# Reading a Minibinder Interface on an Acyltransferase

A tyrosine on a helix stands out in this binding site, with hydrophobic side chains nearby and polar loops around it. It belongs to the target, an acyltransferase from unclassified Candidatus Hydrogenedentes, whose sequence here may cover only one domain. All structures and effects on binding come from evaluating computer models, and none has been measured.

Target sequence: MSYTPIARSKVNPLARYAAKLVVKLLGWGIEGGKCPVPKAVVAAAPHSSNWDLFFTLLSAAASDVPIWFMMKHTHFWWPLRVLWYYLGGVPINRGASASVVSQMVKALNKSERMYIVIPPEGTRKNVEHWKTGFYYIANEAGIPVWPWFINYKTKRTGSGDLIYTTGNIEEDFARIRAFYEENYGPMPSCRPAPRKNEPDVKSDGSEQGKEC

Starting minibinder, 94 residues: ESDRQVLIAFFIEADNAYDAVADGDREEAEEAFREMRRLLGDLKNISEDSVEELRRLAEDMEKYADRGDFKEFEKAYYRYERYYPRLHRENYGN

Predicted complex (target, then binder):
């Protein structure tokens, strides 16, 4: 709401070095280089694990990519608020979504270098029907989408080619989706999510689980 | 311009509603639907036919979520998702 992220031109060198060390110690590899443009919407997907934020932050730091990301304000309690602000967290309050979108677009337009992570939430449940908020934010701000993958099987994460919004959403999304299919192999099937207290995924005797 | 940002926020809240319904979090789902209704009232320069179609789509989503019918809720959500690119093109030309 009243919080405006402080512009950063680079990742703190100590944080970058520490992140590279952690990546190496975990046995992970980072693919891709520096973004060739100063501003982009980072689509870190598909969302397959609660660890996605951790690996997004780690790989961004190791790659000297200063990112901002949105997070519910309820996570910003002491002492964790210090950590989240340092990592680029932007607290949001439910019921202020239009204000947050406006602030993000204004921040992007005023910054010389800025990368905003907007995961296409829910893609792990239906890879054919992505959330499109990140696309329209990129289109409104006039900046490209920079896709990133996180592959827990291969322990690799990395970036793909920039994707500029053309107004043909179907074609633009097809290119974004192709990037993820190339880097993840067969995408997880689309399934209705069970209640939190139910078994993970089970067949109910219908064809729904195979259509994703 | 501000309508574009309101529509983006509406889309984000629809995504939040989907996640809340999928997680069985009734309180979060109700708040997301309430915010979606509020955002429709903030649209100023979009045609009345477009606002009414958005309203119908949101009402269908909320109806099926309230009934606990996730399959029909998901169908309603994807009808909305397919509609949004057309609406954007009709009102903003891209």
């Amino acid at each position: 709401m009243s919080y405006t992220p402080i512009a950063r031109s680079k990742v703190n060198p100590l944080a970058r070095y520490a992140a590279k060390l952690v990546v190496k110690l975990l046995g992970w590899g980072i693919e891709g280089g520096k973004c060739p443009v100063p501003k982009a919407v980072v689509a870190a997907a598909p969302h397959s694990s609660n660890w996605d934020l951790f690996f997004t932050l780690l790989s961004a730091a190791a790659s000297d990519v200063p990112i901002w990301f949105m997070m519910k304000h309820t996570h910003f309690w002491w002492p964790l608020r210090v950590l989240w602000y340092y990592l680029g967290g932007v607290p949001i309050n439910r019921g202020a979504s239009a204000s947050v979108v406006s602030q993000m677009v204004k921040a992007l337009n005023k910054s010389e270098r800025m990368y905003i992570v907007i995961p296409p939430e829910g893609t792990r449940k239906n890879v054919e029907h992505w959330k499109t908020g990140f696309y329209y934010i990129a289109n409104e701000a006039g900046i490209p989408v920079w896709p990133w993958f996180i592959n827990y099987k291969t322990k690799r994460t990395g970036s793909g080619d920039l994707i500029y919004t053309t107004g043909n959403i179907e074609e633009d999304f097809a290119r974004i989706r192709a990037f993820y299919e190339e880097n993840y192999g067969p995408m997880p099937s689309c399934r209705p999510a069970p209640r939190k207290n139910e078994p993970d995924v089970k067949s109910d005797g219908s064809e729904q689980g195979k259509e994703c | 311009e501000s309508d574009r940002q309101v529509l983006i926020a509406f889309f984000i809240e629809a995504d939040n509603a989907y996640d809340a319904v999928a997680d069985g979090d009734r309180e979060e789902a109700e708040e997301a639907f309430r915010e979606m209704r509020r955002l429709l009232g903030d649209l100023k320069n979009i045609s009345e036919d477009s606002v009414e179609e958005l309203r119908r789509l949101a009402e269908d989503m909320e109806k099926y979520a309230d009934r606990g019918d996730f399959k029909e809720f998901e169908k309603a959500y994807y009808r909305y998702e397919r509609y949004y690119p057309r609406l954007h093109r009709e009102n903003y030309g891209n």

That tyrosine is Tyr136. At the start, the binder meets it with Ile8 from helix 1 and Tyr84 from helix 4, while helix 2 reaches the target's Arg94 and Gly95. Throughout, residues from Arg94 upward are the target's, and lower numbers and all mutations are the binder's. Each mutant is compared with the working design, the best one so far.

## 1. N16E

Q: Asn16, on binder helix 1, has no steady contact with the target. What does glutamate do here?

A: N16E is predicted to stabilize the complex, and this mutant becomes the working design. Glu16 forms a salt bridge with the target's Lys131, probably because it adds both reach and a complementary charge. The binder also shifts, bringing Glu1 into hydrogen bonds with Ser99, so part of the gain may arise there.

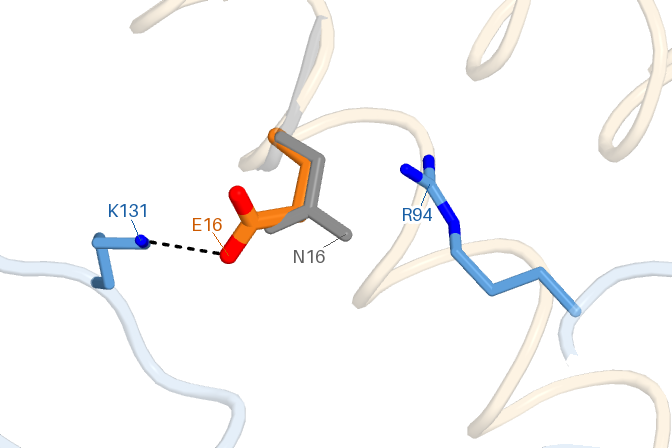
N16E near the target's Arg94 and Lys131, with the old binder laid onto the new pose; close-ups show the old side chain in gray, the new one in orange and target residues in blue. Dashes in these pictures mark polar contacts in a single prediction; the text goes by what most predictions agree on, which may be fewer bonds.

## 2. E1L/P85M

Q: Glu1, at the binder's N-terminus, hydrogen-bonds to Ser99 and rests against Ser102. Pro85, on helix 4, only grazes Tyr136. How do leucine and methionine compare?

A: The pair is predicted to destabilize the complex and is dropped. Leu1 lies against Ala98 and Ser102, and Met85 reaches Thr132 and Ile169. The pose changes, and Glu13 loses a salt bridge to Arg94. Leucine's side chain cannot hydrogen-bond to serine, a plausible cost, though the two mutations are not separated.

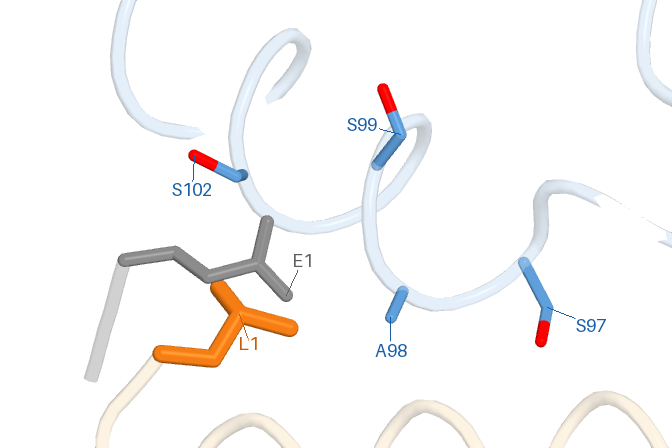
E1L beside the target's Ser97, Ala98, Ser99 and Ser102.

## 3. R38N/Y78F

Q: Arg38, on helix 2, hydrogen-bonds to the backbone of the target's Ala96 and Ser97. Tyr78, on helix 4, leans on Pro192 and Pro194. What follows from shortening the first and removing the second's hydroxyl?

A: Destabilization of the complex is predicted, so the working design stands. The binder moves, and neither new residue holds a steady target contact. Asparagine is probably too short to reach the loop backbone, although losing the contact with the prolines could matter as well.

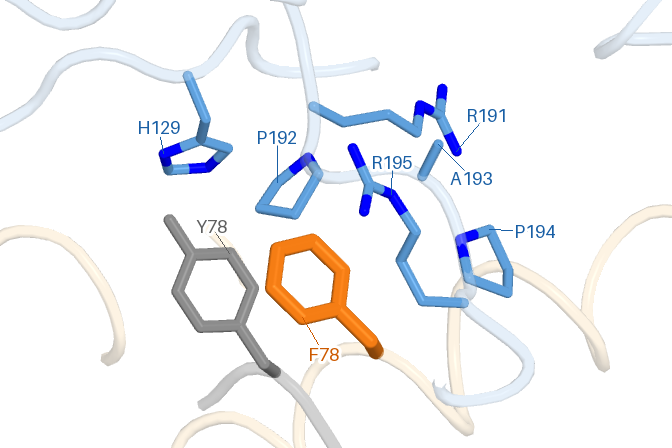
Y78F with the target's His129 and the stretch from Arg191 to Arg195.

## 4. Y84T/P85M

Q: On helix 4, Tyr84 sits against the target's Tyr136, which Pro85 just brushes. What happens with threonine and methionine in their places?

A: Predicted stability is essentially unchanged, and the mutant is not kept. Thr84 has no steady contact, while Met85 finds Pro192. One contact may make up for the other. Since P85M also appeared in mutant 2, suspicion there leans toward E1L.

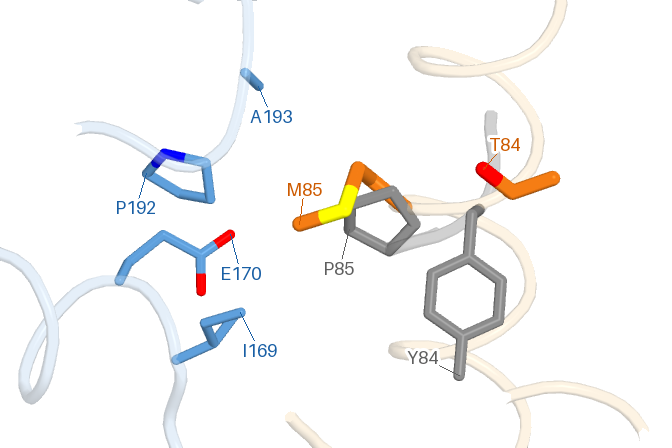
Y84T/P85M near the target's Ile169, Glu170, Pro192 and Ala193, with the old binder laid onto the new pose.

## 5. F11H/Y84F

Q: Phe11, on helix 1, touches the target's Thr132 and Tyr136, and Tyr84 also touches Tyr136. What if the first ring becomes more polar and the second less so?

A: This mutant is predicted to stabilize the complex greatly and becomes the working design. His11 hydrogen-bonds to Thr132, and both new rings stay against Tyr136. Elsewhere, Arg4 gains a hydrogen bond to Asn139, and Asp19 one to the Thr123 backbone. Histidine may suit a spot between a hydroxyl and an aromatic ring, and phenylalanine may avoid burying a polar group, but the credit belongs to the pair.

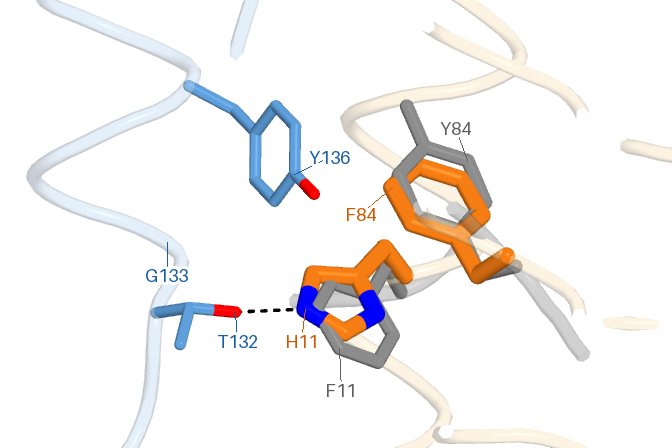
F11H/Y84F with the target's Thr132, Gly133 and Tyr136.

## 6. F84L/P85G

Q: Phe84 contacts the target's Tyr136, and Pro85 now rests on Ile169. How do leucine and glycine fare?

A: They are predicted to destabilize the complex and are discarded. Both only skim Tyr136, and position 85 no longer reaches Ile169. Unlike mutant 4, this one loses ring packing with no longer neighbor to compensate, which may explain the difference. Glycine could also loosen the helix.

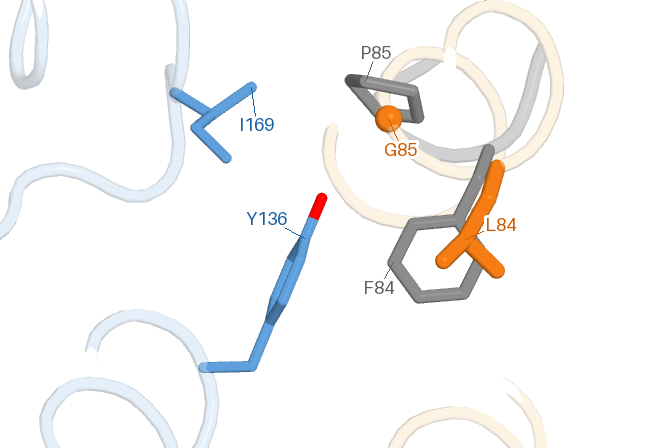
F84L/P85G beside the target's Tyr136 and Ile169.

## 7. Y18F

Q: Tyr18, on helix 1, lies against the target's His129. Does its hydroxyl matter?

A: The prediction is for no real change in stability, so Tyr18 stays. Phe18 keeps the His129 contact and adds Val127, suggesting that the ring is enough for this packing.

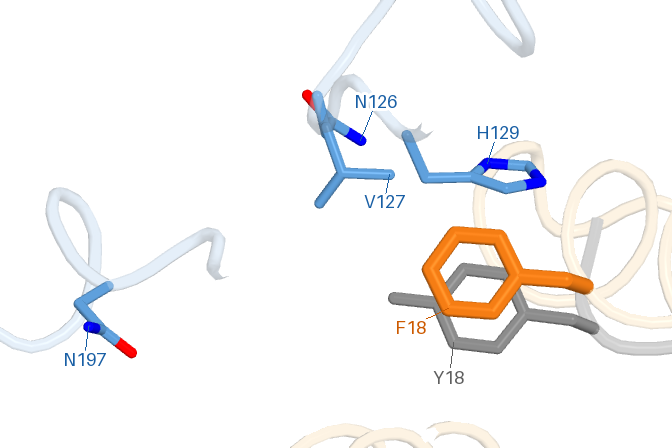
Y18F among the target's Asn126, Val127, His129 and Asn197.

## 8. A9K/H11R

Q: Ala9 touches the target's Val101, while His11 hydrogen-bonds to Thr132 and meets Tyr136. What comes of two long, positive side chains on helix 1?

A: The complex is predicted to be strongly destabilized, and neither mutation is kept. Lys9 contacts Ala98, while Arg11 retains the Thr132 hydrogen bond and Tyr136 contact and adds Gly133. However, the pose shifts and Glu1 loses its hydrogen bonds to Ser99. The added bulk may displace the helix, and positive charge may be unwelcome near Lys131 and Arg94.

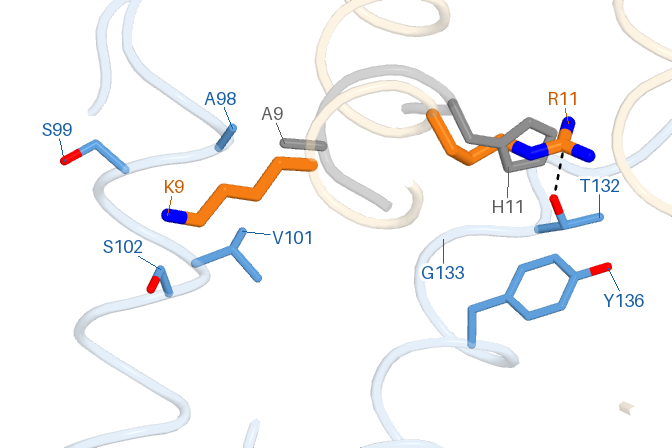
A9K/H11R with the target's Ala98, Ser99, Val101, Ser102, Thr132, Gly133 and Tyr136.

## 9. E74F/Y77T

Q: On helix 4, Glu74 has no steady target contact, and Tyr77 touches His129. What is the effect of phenylalanine at 74 and threonine at 77?

A: The mutant is predicted to leave the complex about as stable as before and is set aside. Neither new residue holds a target contact, but the binder repositions and Asp15 forms a salt bridge with Arg124. Either that offsets the loss, or Tyr77 contributes little.

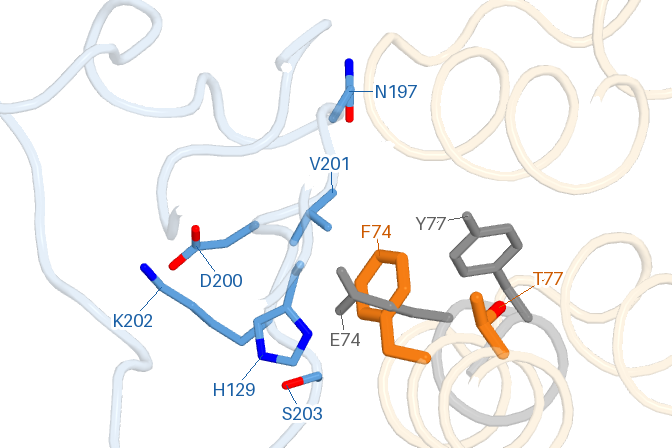
E74F/Y77T near the target's His129, Asn197 and Asp200 to Ser203.

## 10. D15E/E16N

Q: On helix 1, Asp15 rests against the target's Lys131, and Glu16 forms a salt bridge with it. What if 15 is lengthened and 16 returns to asparagine?

A: No clear stabilization or destabilization is predicted, and the working design is retained. Asn16 loses the salt bridge, but Glu15 hydrogen-bonds to Thr132 and to the backbone of Thr132 and Gly133. Given mutant 1, these may be offsetting effects, with a glutamate at either position able to engage this patch.

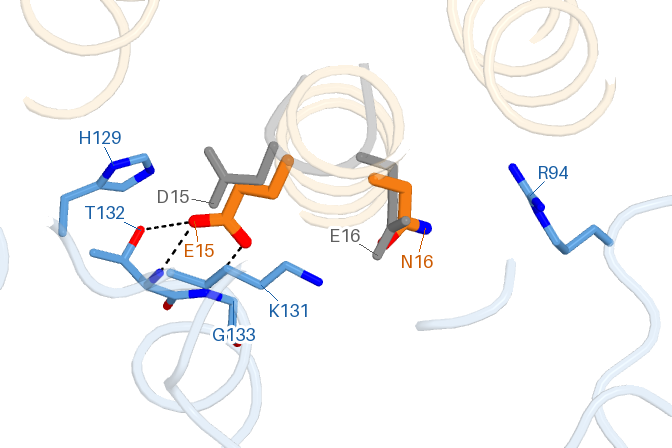
D15E/E16N with the target's Arg94, His129, Lys131, Thr132 and Gly133.

## 11. Y77M/F84M

Q: Tyr77 contacts the target's His129, and Phe84 contacts Tyr136. How does the complex respond when both helix 4 rings become methionine?

A: A large destabilization is predicted, and the rings stay. Met77 only brushes Arg124, Met84 scarcely meets Tyr136, and Arg4 loses its hydrogen bond to Asn139 and its packing on Glu140. Mutants 4 and 9 each tolerated losing one of these rings, so removing both without compensation may be the problem. The contacts do not fully explain the size of the effect.

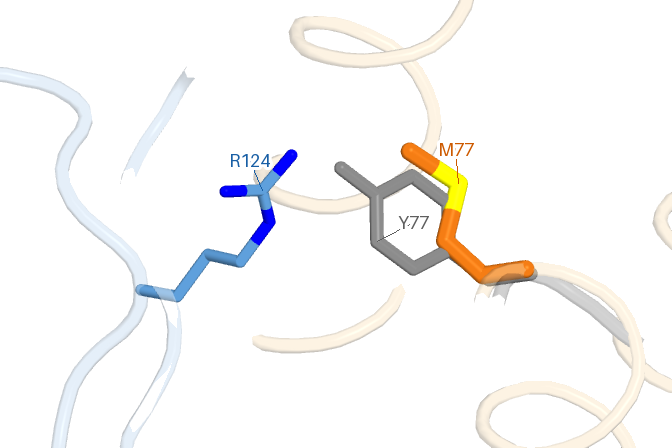
Y77M near the target's Arg124, with the old binder laid onto the new pose.

## 12. E35Y/H88Y

Q: Glu35, on helix 2, makes only glancing contact with the target's Arg94. His88, on helix 4, sits against Tyr136. What do two tyrosines bring?

A: Together they are predicted to stabilize the complex, giving a new working design. Tyr35 lies along Arg94 and Gly95. Tyr88 keeps the Tyr136 contact, extends to Gly167 and hydrogen-bonds to Asn139. Broad rings with polar tips probably suit these partly polar surfaces, though neither mutation is tested alone.

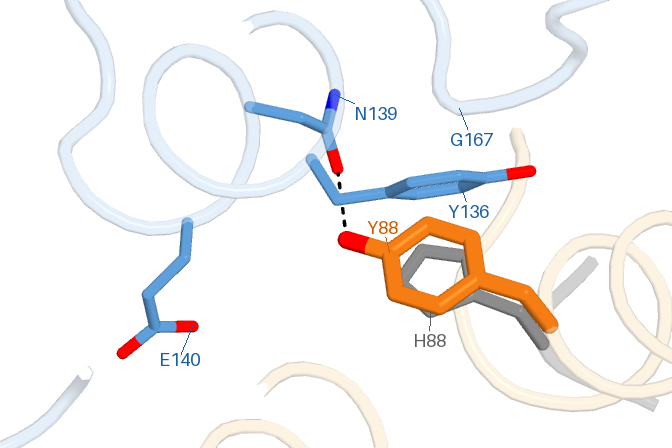
H88Y with the target's Tyr136, Asn139, Glu140 and Gly167.

## 13. E1D

Q: Glu1 hydrogen-bonds to the side chain and backbone of the target's Ser99 and touches Ser102. What does a shorter acid do?

A: Stability is predicted to hold about level, and Glu1 remains. Asp1 preserves the Ser99 hydrogen bonds and adds one to Ser102. Alongside mutant 2, this suggests that the carboxylate matters more than its reach.

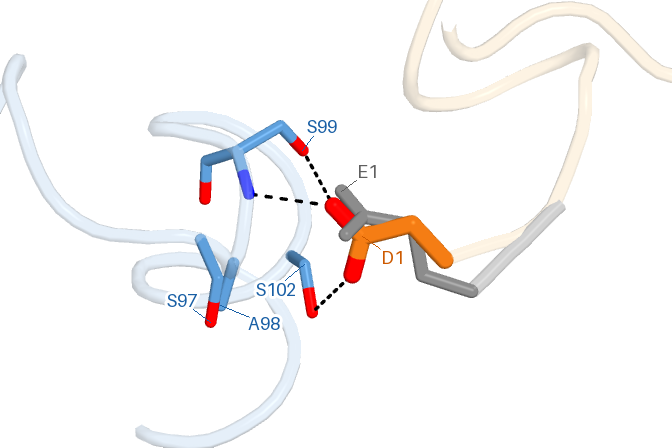
E1D beside the target's Ser97, Ala98, Ser99 and Ser102.

## 14. F70Q

Q: Phe70, on helix 4, has no steady target contact. What changes with glutamine?

A: F70Q is predicted to have little effect on stability and is not adopted. Gln70 makes no steady contact either, so the position probably lies outside the interface.

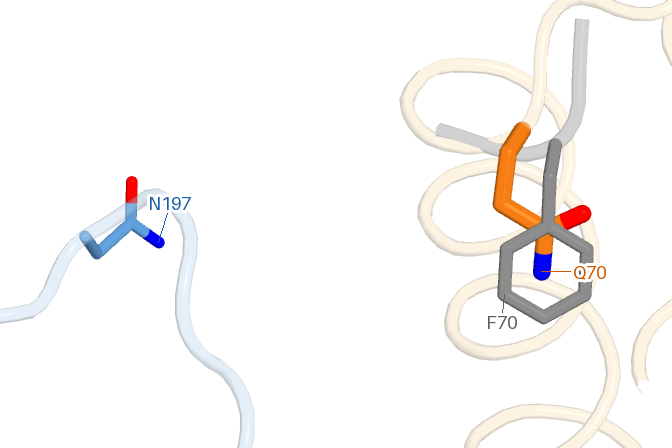
F70Q near the target's Asn197.

## 15. P85L

Q: Pro85 rests on the target's Ile169. How does leucine perform in this helix 4 position?

A: The complex is predicted to be about equally stable, so Pro85 stays. Leu85 also meets Ile169, and either nonpolar side chain seems adequate.

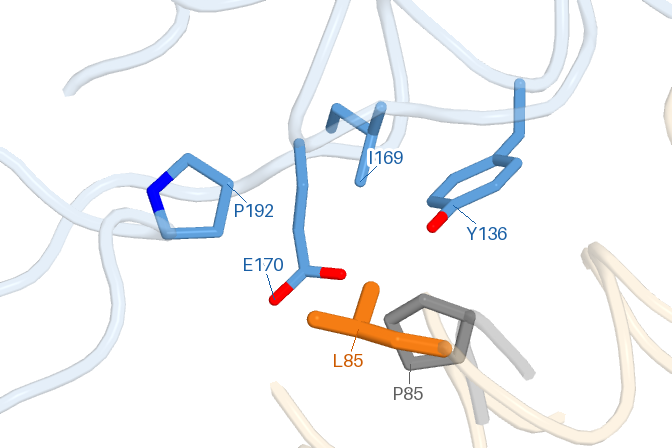
P85L with the target's Tyr136, Ile169, Glu170 and Pro192.

## What this target wants

The best design is mutant 12, carrying F11H/N16E/E35Y/Y84F/H88Y. It is predicted to form a far more stable complex than the starting binder, with a confidently modelled interface.

Final sequence: ESDRQVLIAFHIEADEAYDAVADGDREEAEEAFRYMRRLLGDLKNISEDSVEELRRLAEDMEKYADRGDFKEFEKAYYRYERYFPRLYRENYGN

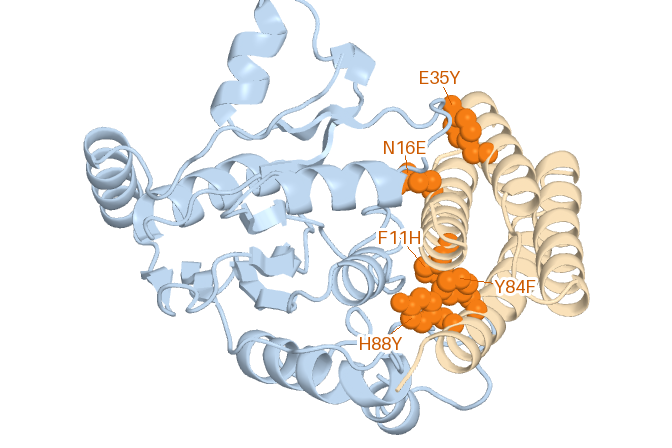
The whole final complex, with the target in pale blue, the binder in pale orange and side chains that differ from the start as orange spheres.

The predictions favor surrounding the target's Tyr136 with Ile8 and rings at 11, 84 and 88, with His11 also hydrogen-bonding to Thr132 and Tyr88 to Asn139. Around this center, they favor a glutamate by Lys131 and Thr132, an acid at 1 for Ser99, and Tyr35 with a long hydrogen-bond donor at 38 for the Arg94 loop. Arg4 pairs with Glu140 and Tyr78 meets Pro194, though neither is tested alone. Proline or leucine serves at 85, and positions 18 and 70 tolerate the changes tried.

The predictions disfavor long positive residues at 9 and 11, leucine at 1, R38N/Y78F, and thinning helix 4's packing at 84 together with 77 or 85 when nothing replaces it. These cautions all come from paired mutations, so they apply most firmly to the combinations tried.